Scientist: The target is a protein from Gigasporaceae, annotated as a glyoxalase/bleomycin resistance protein/dihydroxybiphenyl dioxygenase, and the binder is a nanobody.

Target: MSQQPALGSIHHFYISVSDYEKSVEFYDSFLPKLGQFGINRAKEEYKDIKHIKYAVGYHHLAWNATSKEEVDKFYEFLVDKNYKILDAPKDYNYAPVYYAVFWEDPDGIKLELCYAPFPYESENKQE

Starting design: QVQLQESGGGLVQAGGSLRLSCAASGNISSIYFIGWYRQAPGKEREFVAAILSKGNTNYADSVKGRFTISRDNAKNTVYLQMNSLKPEDTAVYYCASPSGGYWGQGTQVTVSS

Predicted starting complex, target first:
């Protein structure tokens, strides 16, 4: 049997933004500097076009939380920053345990922090 | 454990006002916020307002400017003052701290046109 070629992990992901300095300040407020997520200016001819949620293309980006309490702490941070909150924390039916908060970046891109625990091999002492 | 009990629901005419109360007991210091959620018949439960342990507040767009959430720390009670009520505000209202699974039993608010 032949196998399909395997891809490695995602090396990086970039978004185009209308106001570079504003978006850098926004993302730096909660992201560690990991190098996989980047921000470019939209080209001049497109700088006034906003992201359209749920249109074909980018739907949303989600990060992992390690507990429901961390989701609640992050919600407190979002409220303190006066960021646009789409949905306050609640449970979702996507998995047996799925607890999440949703907000927007300056261009209307939908963002999520979720706690959705799965069995994880790193908790196995045999490793 | 945290226990939450709503009160203050009822029937009110459009344009009227109503104040809901949420009495909290148990290990309240362990929660980061108390929120109000509502569910109309045939619809998903939706967020209304929250007050965080530090005192800041957050409101759904549909109620901003009409509803005010507040807290009386001496009574461990959170209030939702609902002004300029509309028929669309008709729902069962719940107070909750969802991360701990703490929900009240709900109180019915009915706004007649």
């Amino acid at each position: 049997m032949s196998q399909q070629p395997a891809l490695g992990s995602i090396h990086h992901f970039y978004i185009s933004v209308s106001d570079y300095e504003k978006s850098v300040e926004f993302y730096d407020s909660f992201l560690p500097k990991l190098g996989q997520f980047g921000i470019n200016r939209a080209k001049e001819e497109y700088k006034d076009i906003k992201h359209i949620k749920y249109a074909v293309g980018y739907h949303h980006l989600a990060w992992n939380a390690t507990s429901k309490e961390e989701v609640d702490k992050f919600y407190e941070f979002l409220v303190d920053k006066n960021y646009k909150i789409l949905d306050a924390p609640k449970d979702y039916n996507y998995a047996p345990v799925y607890y999440a908060v949703f907000w927007e970046d300056p261009d209307g891109i939908k963002l999520e922090l979720c706690y959705a625990p799965f069995p994880y091999e790193s908790e196995n002492k045999q490793e | 454990q945290v226990q939450l009990q709503e009160s203050g629901g009822g029937l009110v005419q459009a344009g009227g006002s109503l104040r809901l109360s949420c009495a909290a007991s148990g290990n309240i210091s362990s929660i980061y916020f108390i929120g109000w959620y509502r569910q109309a018949p045939g619809k998903e439960r939706e967020f209304v307002a929250a007050i965080l342990s530090k005192g800041n507040t957050n409101y759904a767009d549909s109620v901003k400017g009409r509803f005010t959430i507040s807290r009386d720390n001496a009574k461990n009670t959170v209030y939702l003052q609902m002004n300029s009520l509309k028929p669309e505000d008709t729902a069962v209202y719940y107070c909750a701290s969802p991360s701990g699974g703490y929900w009240g039993q709900g109180t019915q608010v009915t706004v007649s046109s």

How does the nanobody sit?

Colleague: All the structures and binding outcomes here are computed predictions, not measurements. Numbering is sequential along each chain, without an antibody scheme. The binder's CDR1 and CDR2 lie along a target helix that presents D72, Y75, E76 and V79, while CDR3 meets the target's K68 and Y99. The binder's framework reaches the target loop from K84 to K90.

Scientist: What does F33D, in the binder's CDR1, do?

Colleague: It gives a far poorer predicted binder, with no reliable pose. F33 rests against the target's D72, Y75 and P89. Aspartate removes the ring and would put a negative charge beside D72, both probably costly.

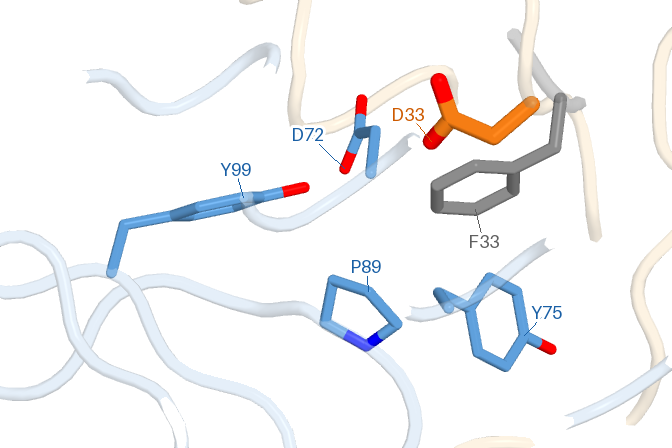
F33D overlaid on the earlier pose near target D72, Y75 and P89, with the old side chain gray, the new one orange and target residues blue. These views use one predicted model apiece and draw its polar contacts as dashes; the text follows the consensus of the predictions, so the two can differ.

Scientist: And P98W, in CDR3?

Colleague: That variant is a much poorer predicted binder. The binder's P98 leans on the target's Y99, and with tryptophan no convincing complex forms. The large ring may not fit, or the loop may need proline's rigidity.

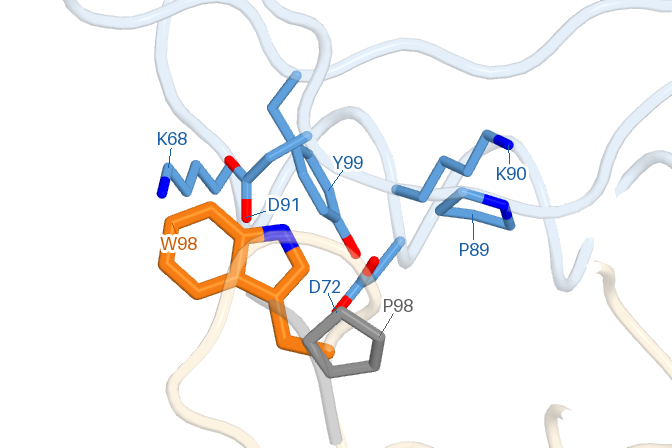
P98W overlaid on the earlier pose near target P89, K90 and Y99.

Scientist: What about the opposite charge at 33, F33K?

Colleague: Again a far poorer predicted binder, with no dependable placement. Lysine could in principle pair with the target's D72, but it probably cannot replace a flat ring against Y75 and P89.

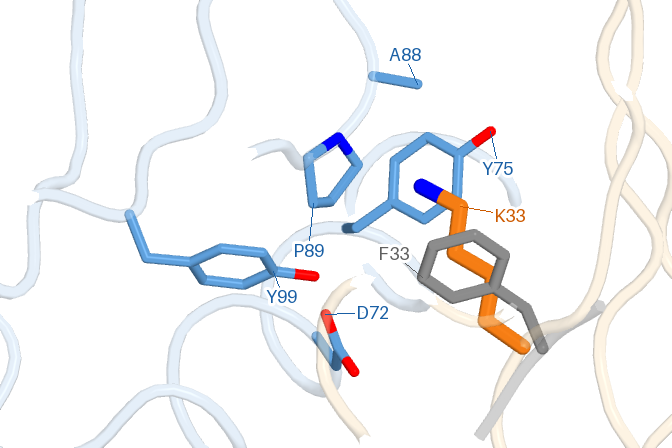
F33K overlaid on the earlier pose near target D72, Y75 and P89.

Scientist: How does S99V, in CDR3, fare?

Colleague: It is a much poorer predicted binder. The binder's S99 touches the target's K68 and Y99, hydrogen-bonds to D72, and makes a backbone hydrogen bond to Y99. Valine has no hydroxyl to offer D72, which may be why the pose becomes uncertain.

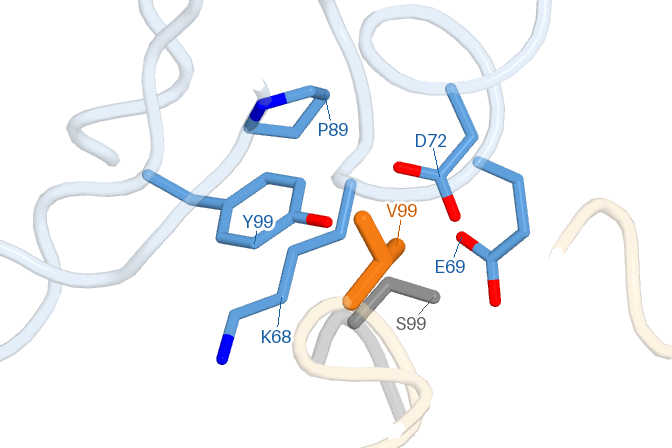
S99V overlaid on the earlier pose near target K68, D72 and Y99.

Scientist: And S99R?

Colleague: Arginine also makes a far poorer predicted binder. Its charge should suit the target's D72, yet no trustworthy pose emerges. Its length may be awkward where serine makes short, close contacts.

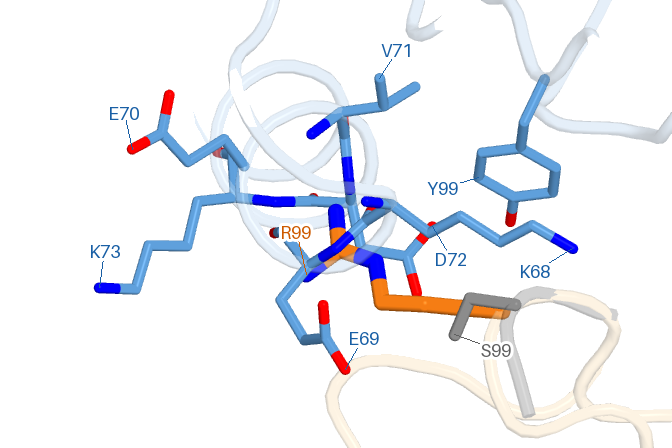
S99R overlaid on the earlier pose near target K68, E69, D72 and Y99.

Scientist: What happens with F33L?

Colleague: The result is a much poorer predicted binder with no settled pose. Leucine is hydrophobic too, so the target's Y75 and P89 seem to need phenylalanine's size or aromatic shape as well.

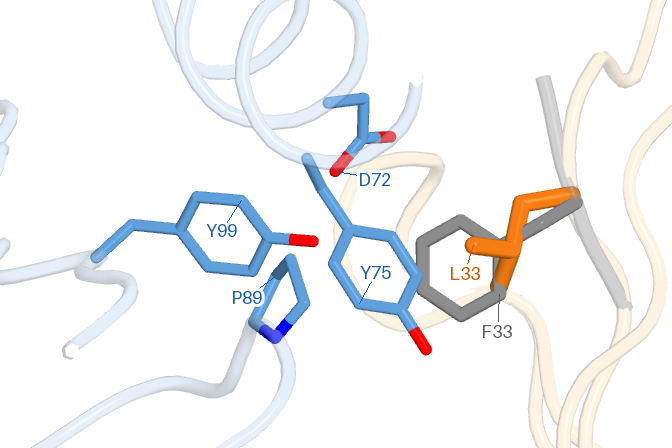
F33L overlaid on the earlier pose near target D72, Y75 and P89.

Scientist: How about A50S, in CDR2?

Colleague: A far poorer predicted binder, and its placement is unreliable. The binder's A50 sits against the target's Y75. Serine adds only a hydroxyl, but burying that group without a partner could be expensive.

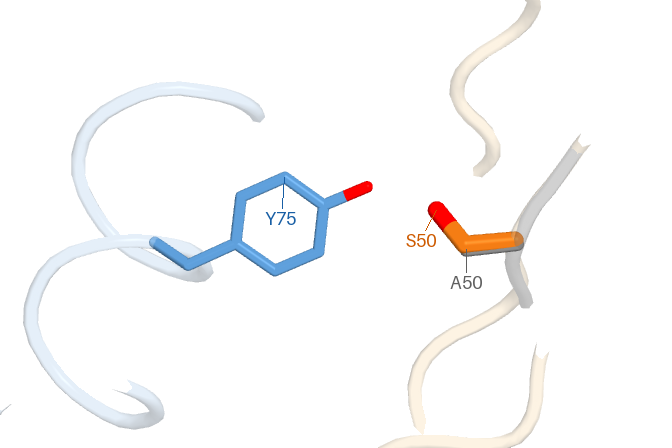
A50S overlaid on the earlier pose beside target Y75.

Scientist: And S99G?

Colleague: This too is a much poorer predicted binder, without a credible pose. Glycine cannot reproduce serine's side-chain bond to the target's D72, and it may loosen the loop. Avoiding bulk is apparently not enough.

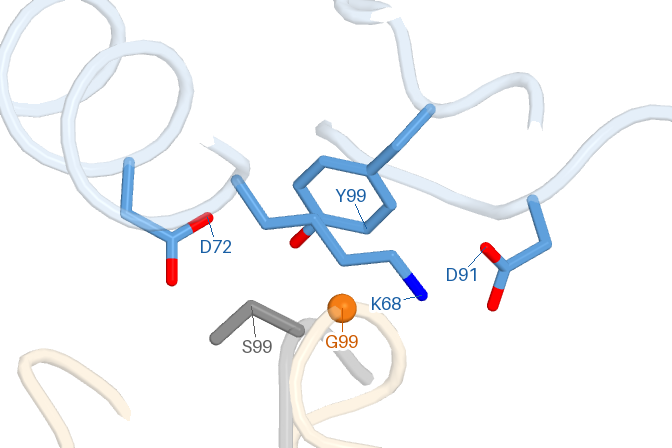
S99G overlaid on the earlier pose near target K68, D72 and Y99.

Scientist: What does Y32V, in CDR1, do?

Colleague: It yields a better predicted binder and replaces the starting design as the reference. Tyrosine lies against the target's E69, D72 and K73. Valine keeps D72 and K73 and trades E69 for E76. The compact side chain may settle more easily against the helix.

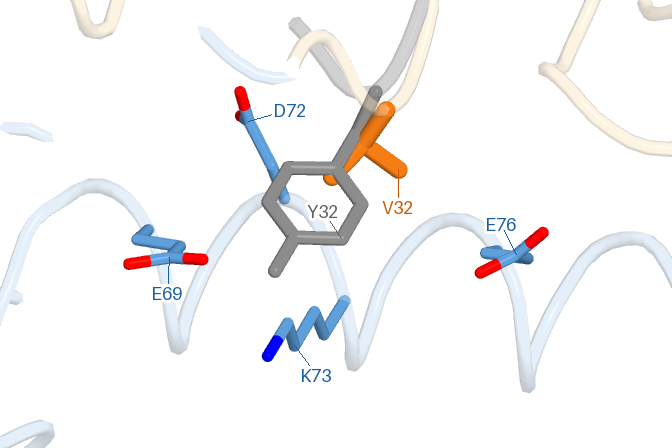
Y32V with target E69, D72, K73 and E76.

Scientist: What does S99R do with V32 in place?

Colleague: It is a poorer predicted binder than the reference, though it now has a pose. Arginine keeps serine's contacts with the target's K68 and Y99, reaches E69, and forms a salt bridge with D72. The binder's Y37 and P98 gain contact with the target's K90, and its K54 pairs with E76. However, V32 loses the target's K73 and E76, and the binder's L52 loses Y75. The new charge pairs seem not to repay that lost helix packing.

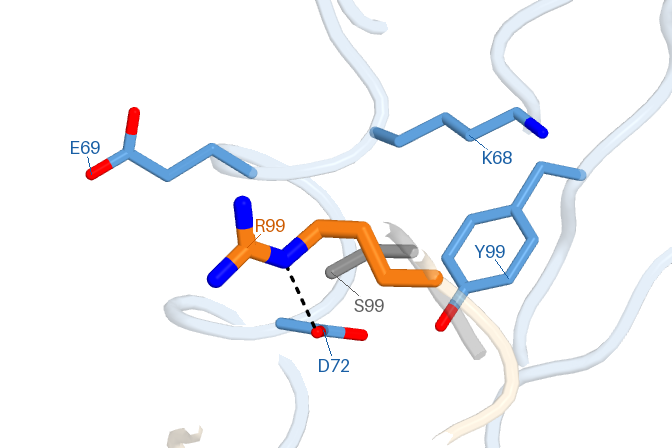
S99R with target K68, E69, D72 and Y99.

Scientist: What about L52G, in CDR2?

Colleague: Glycine makes it a far poorer predicted binder, with no firm pose. The binder's L52 spans the target's Y75, E76 and V79, so removing its side chain probably leaves a gap over a largely hydrophobic patch.

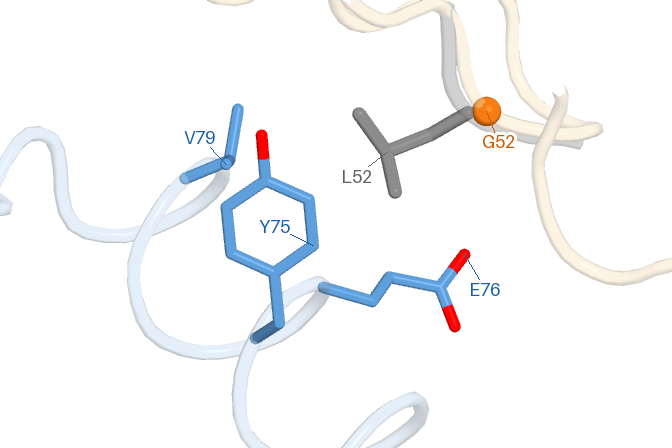
L52G overlaid on the earlier pose near target Y75, E76 and V79.

Scientist: And K54F, in the same loop?

Colleague: That is a much poorer predicted binder, whose position is left in doubt. The binder's K54 lies against the target's E76, near D80. A neutral ring probably suits that acidic surface less than a flexible, positive side chain.

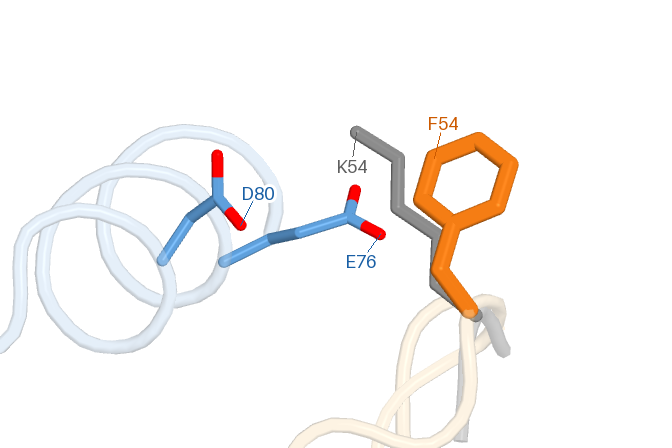
K54F with target E76 and D80.

Scientist: How does S53R, next door, fare?

Colleague: The variant is a better predicted binder and becomes the reference, carrying V32 with it. The binder's S53 hydrogen-bonds to the target's E76, whereas arginine lies against that glutamate and forms a salt bridge. The binder's K54 leaves E76 and pairs with the target's D80. Giving each acid its own positive partner plausibly explains the gain.

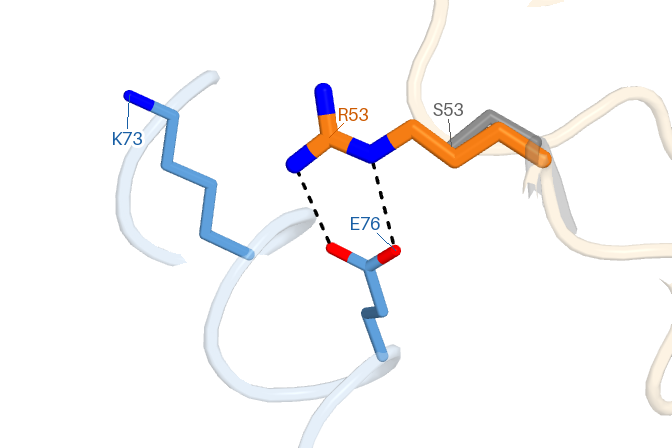
S53R with target K73 and E76.

Scientist: What about K54N?

Colleague: It is a far poorer predicted binder, lacking a reliable pose. Asparagine is polar, but too short and uncharged to keep lysine's salt bridge with the target's D80. Together with the phenylalanine variant, this suggests the charge matters.

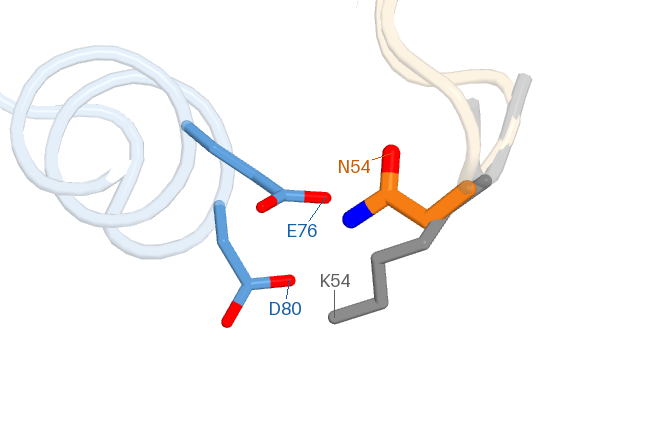
K54N overlaid on the earlier pose near target E76 and D80.

Scientist: And S99Y in the binder?

Colleague: Tyrosine gives a much poorer predicted binder and no convincing complex. It has a hydroxyl, but on a long, rigid ring that probably cannot meet the target's D72 as serine does.

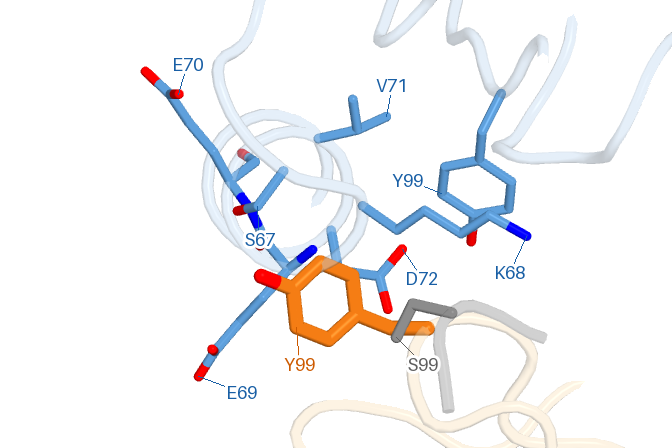
S99Y overlaid on the earlier pose near target K68, D72 and Y99.

Scientist: What does R53E do?

Colleague: Reversing the charge makes a poorer predicted binder. Arginine's salt bridge with the target's E76 disappears, and glutamate only grazes that residue, as expected for like charges. The binder's K54 regains contact with E76, evidently without making up the loss.

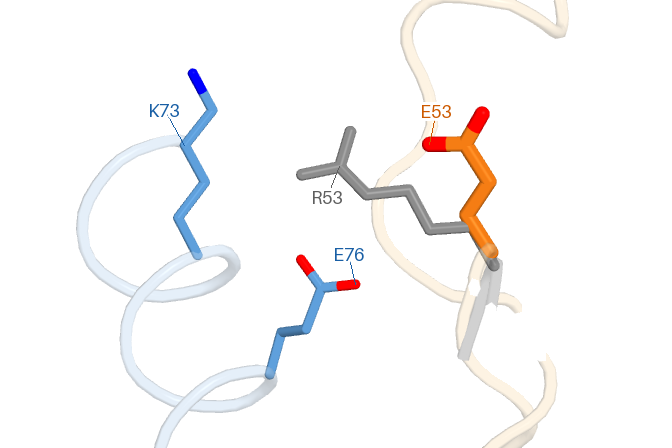
R53E with target K73 and E76.

Scientist: How about N56S, in CDR2?

Colleague: It comes out as a far poorer predicted binder. Asparagine rests on the target's V79, while serine instead hydrogen-bonds to D80, and the binder's R53 loses its packing against E76. That packing may be worth more than the new bond, though the contacts hardly explain so large a drop.

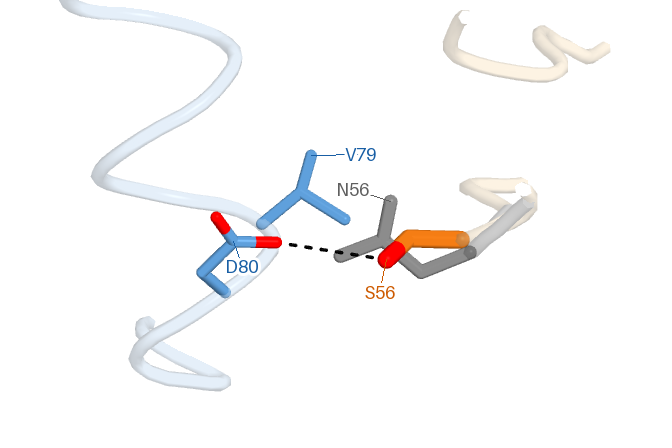
N56S with target V79 and D80.

Scientist: And N58Q, further along?

Colleague: A much poorer predicted binder, with an uncertain pose. The binder's N58 hydrogen-bonds to the target's Y75 and touches both Y75 and V79. Glutamine keeps the amide, but its extra carbon probably pushes that group out of place.

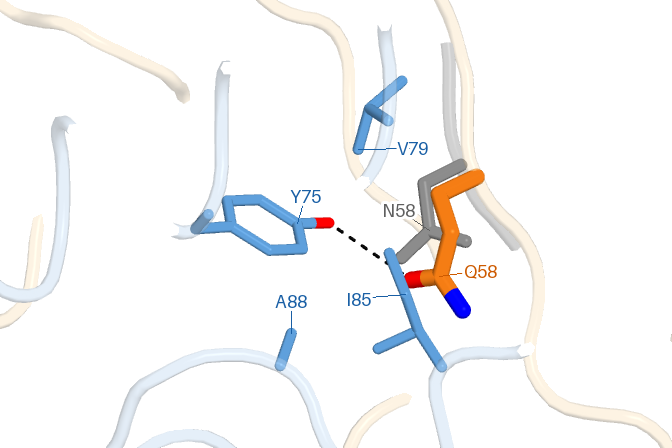
N58Q overlaid on the earlier pose near target Y75 and V79.

Scientist: Which design is best overall?

Colleague: The one carrying the changes Y32V and S53R. It is a far better predicted binder than the start, although its modelled interface is only moderately confident.

Final design: QVQLQESGGGLVQAGGSLRLSCAASGNISSIVFIGWYRQAPGKEREFVAAILRKGNTNYADSVKGRFTISRDNAKNTVYLQMNSLKPEDTAVYYCASPSGGYWGQGTQVTVSS

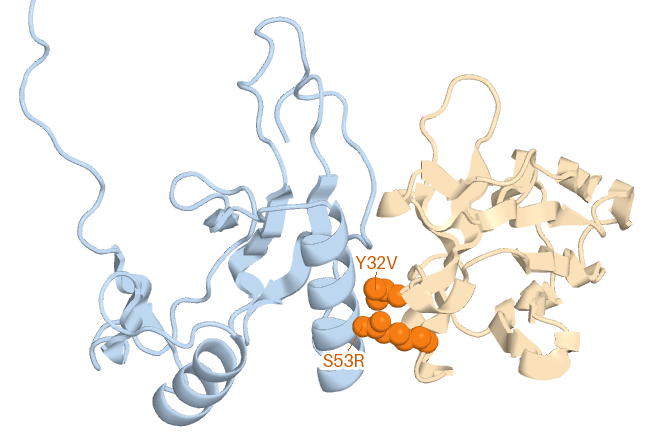
The final complex, with the target pale blue, the binder pale orange and the changed side chains as orange spheres.

Scientist: So what does this target want from a binder?

Colleague: The predictions favor close packing around the target's Y75, V79 and P89. On the binder, that means aromatic F33, small nonpolar A50, hydrophobic L52, and asparagines at 56 and 58. They favor compact valine at 32, positive R53 and K54 facing the target's E76 and D80, and P98 and S99 in CDR3, with the serine bonded to the target's D72.

The binder's framework also contributes: Y37 and R45 hydrogen-bond to the target's P89 and K90, F47 touches A88, and D61 pairs with K84, which also has the binder's like-charged K64 nearby. No variant tests those positions.

The predictions argue against an acid at binder position 53, a neutral residue at 54, bulk at 98, replacing S99, and trading packing for new polar bonds. Around the target's Y75, even conservative changes fare badly.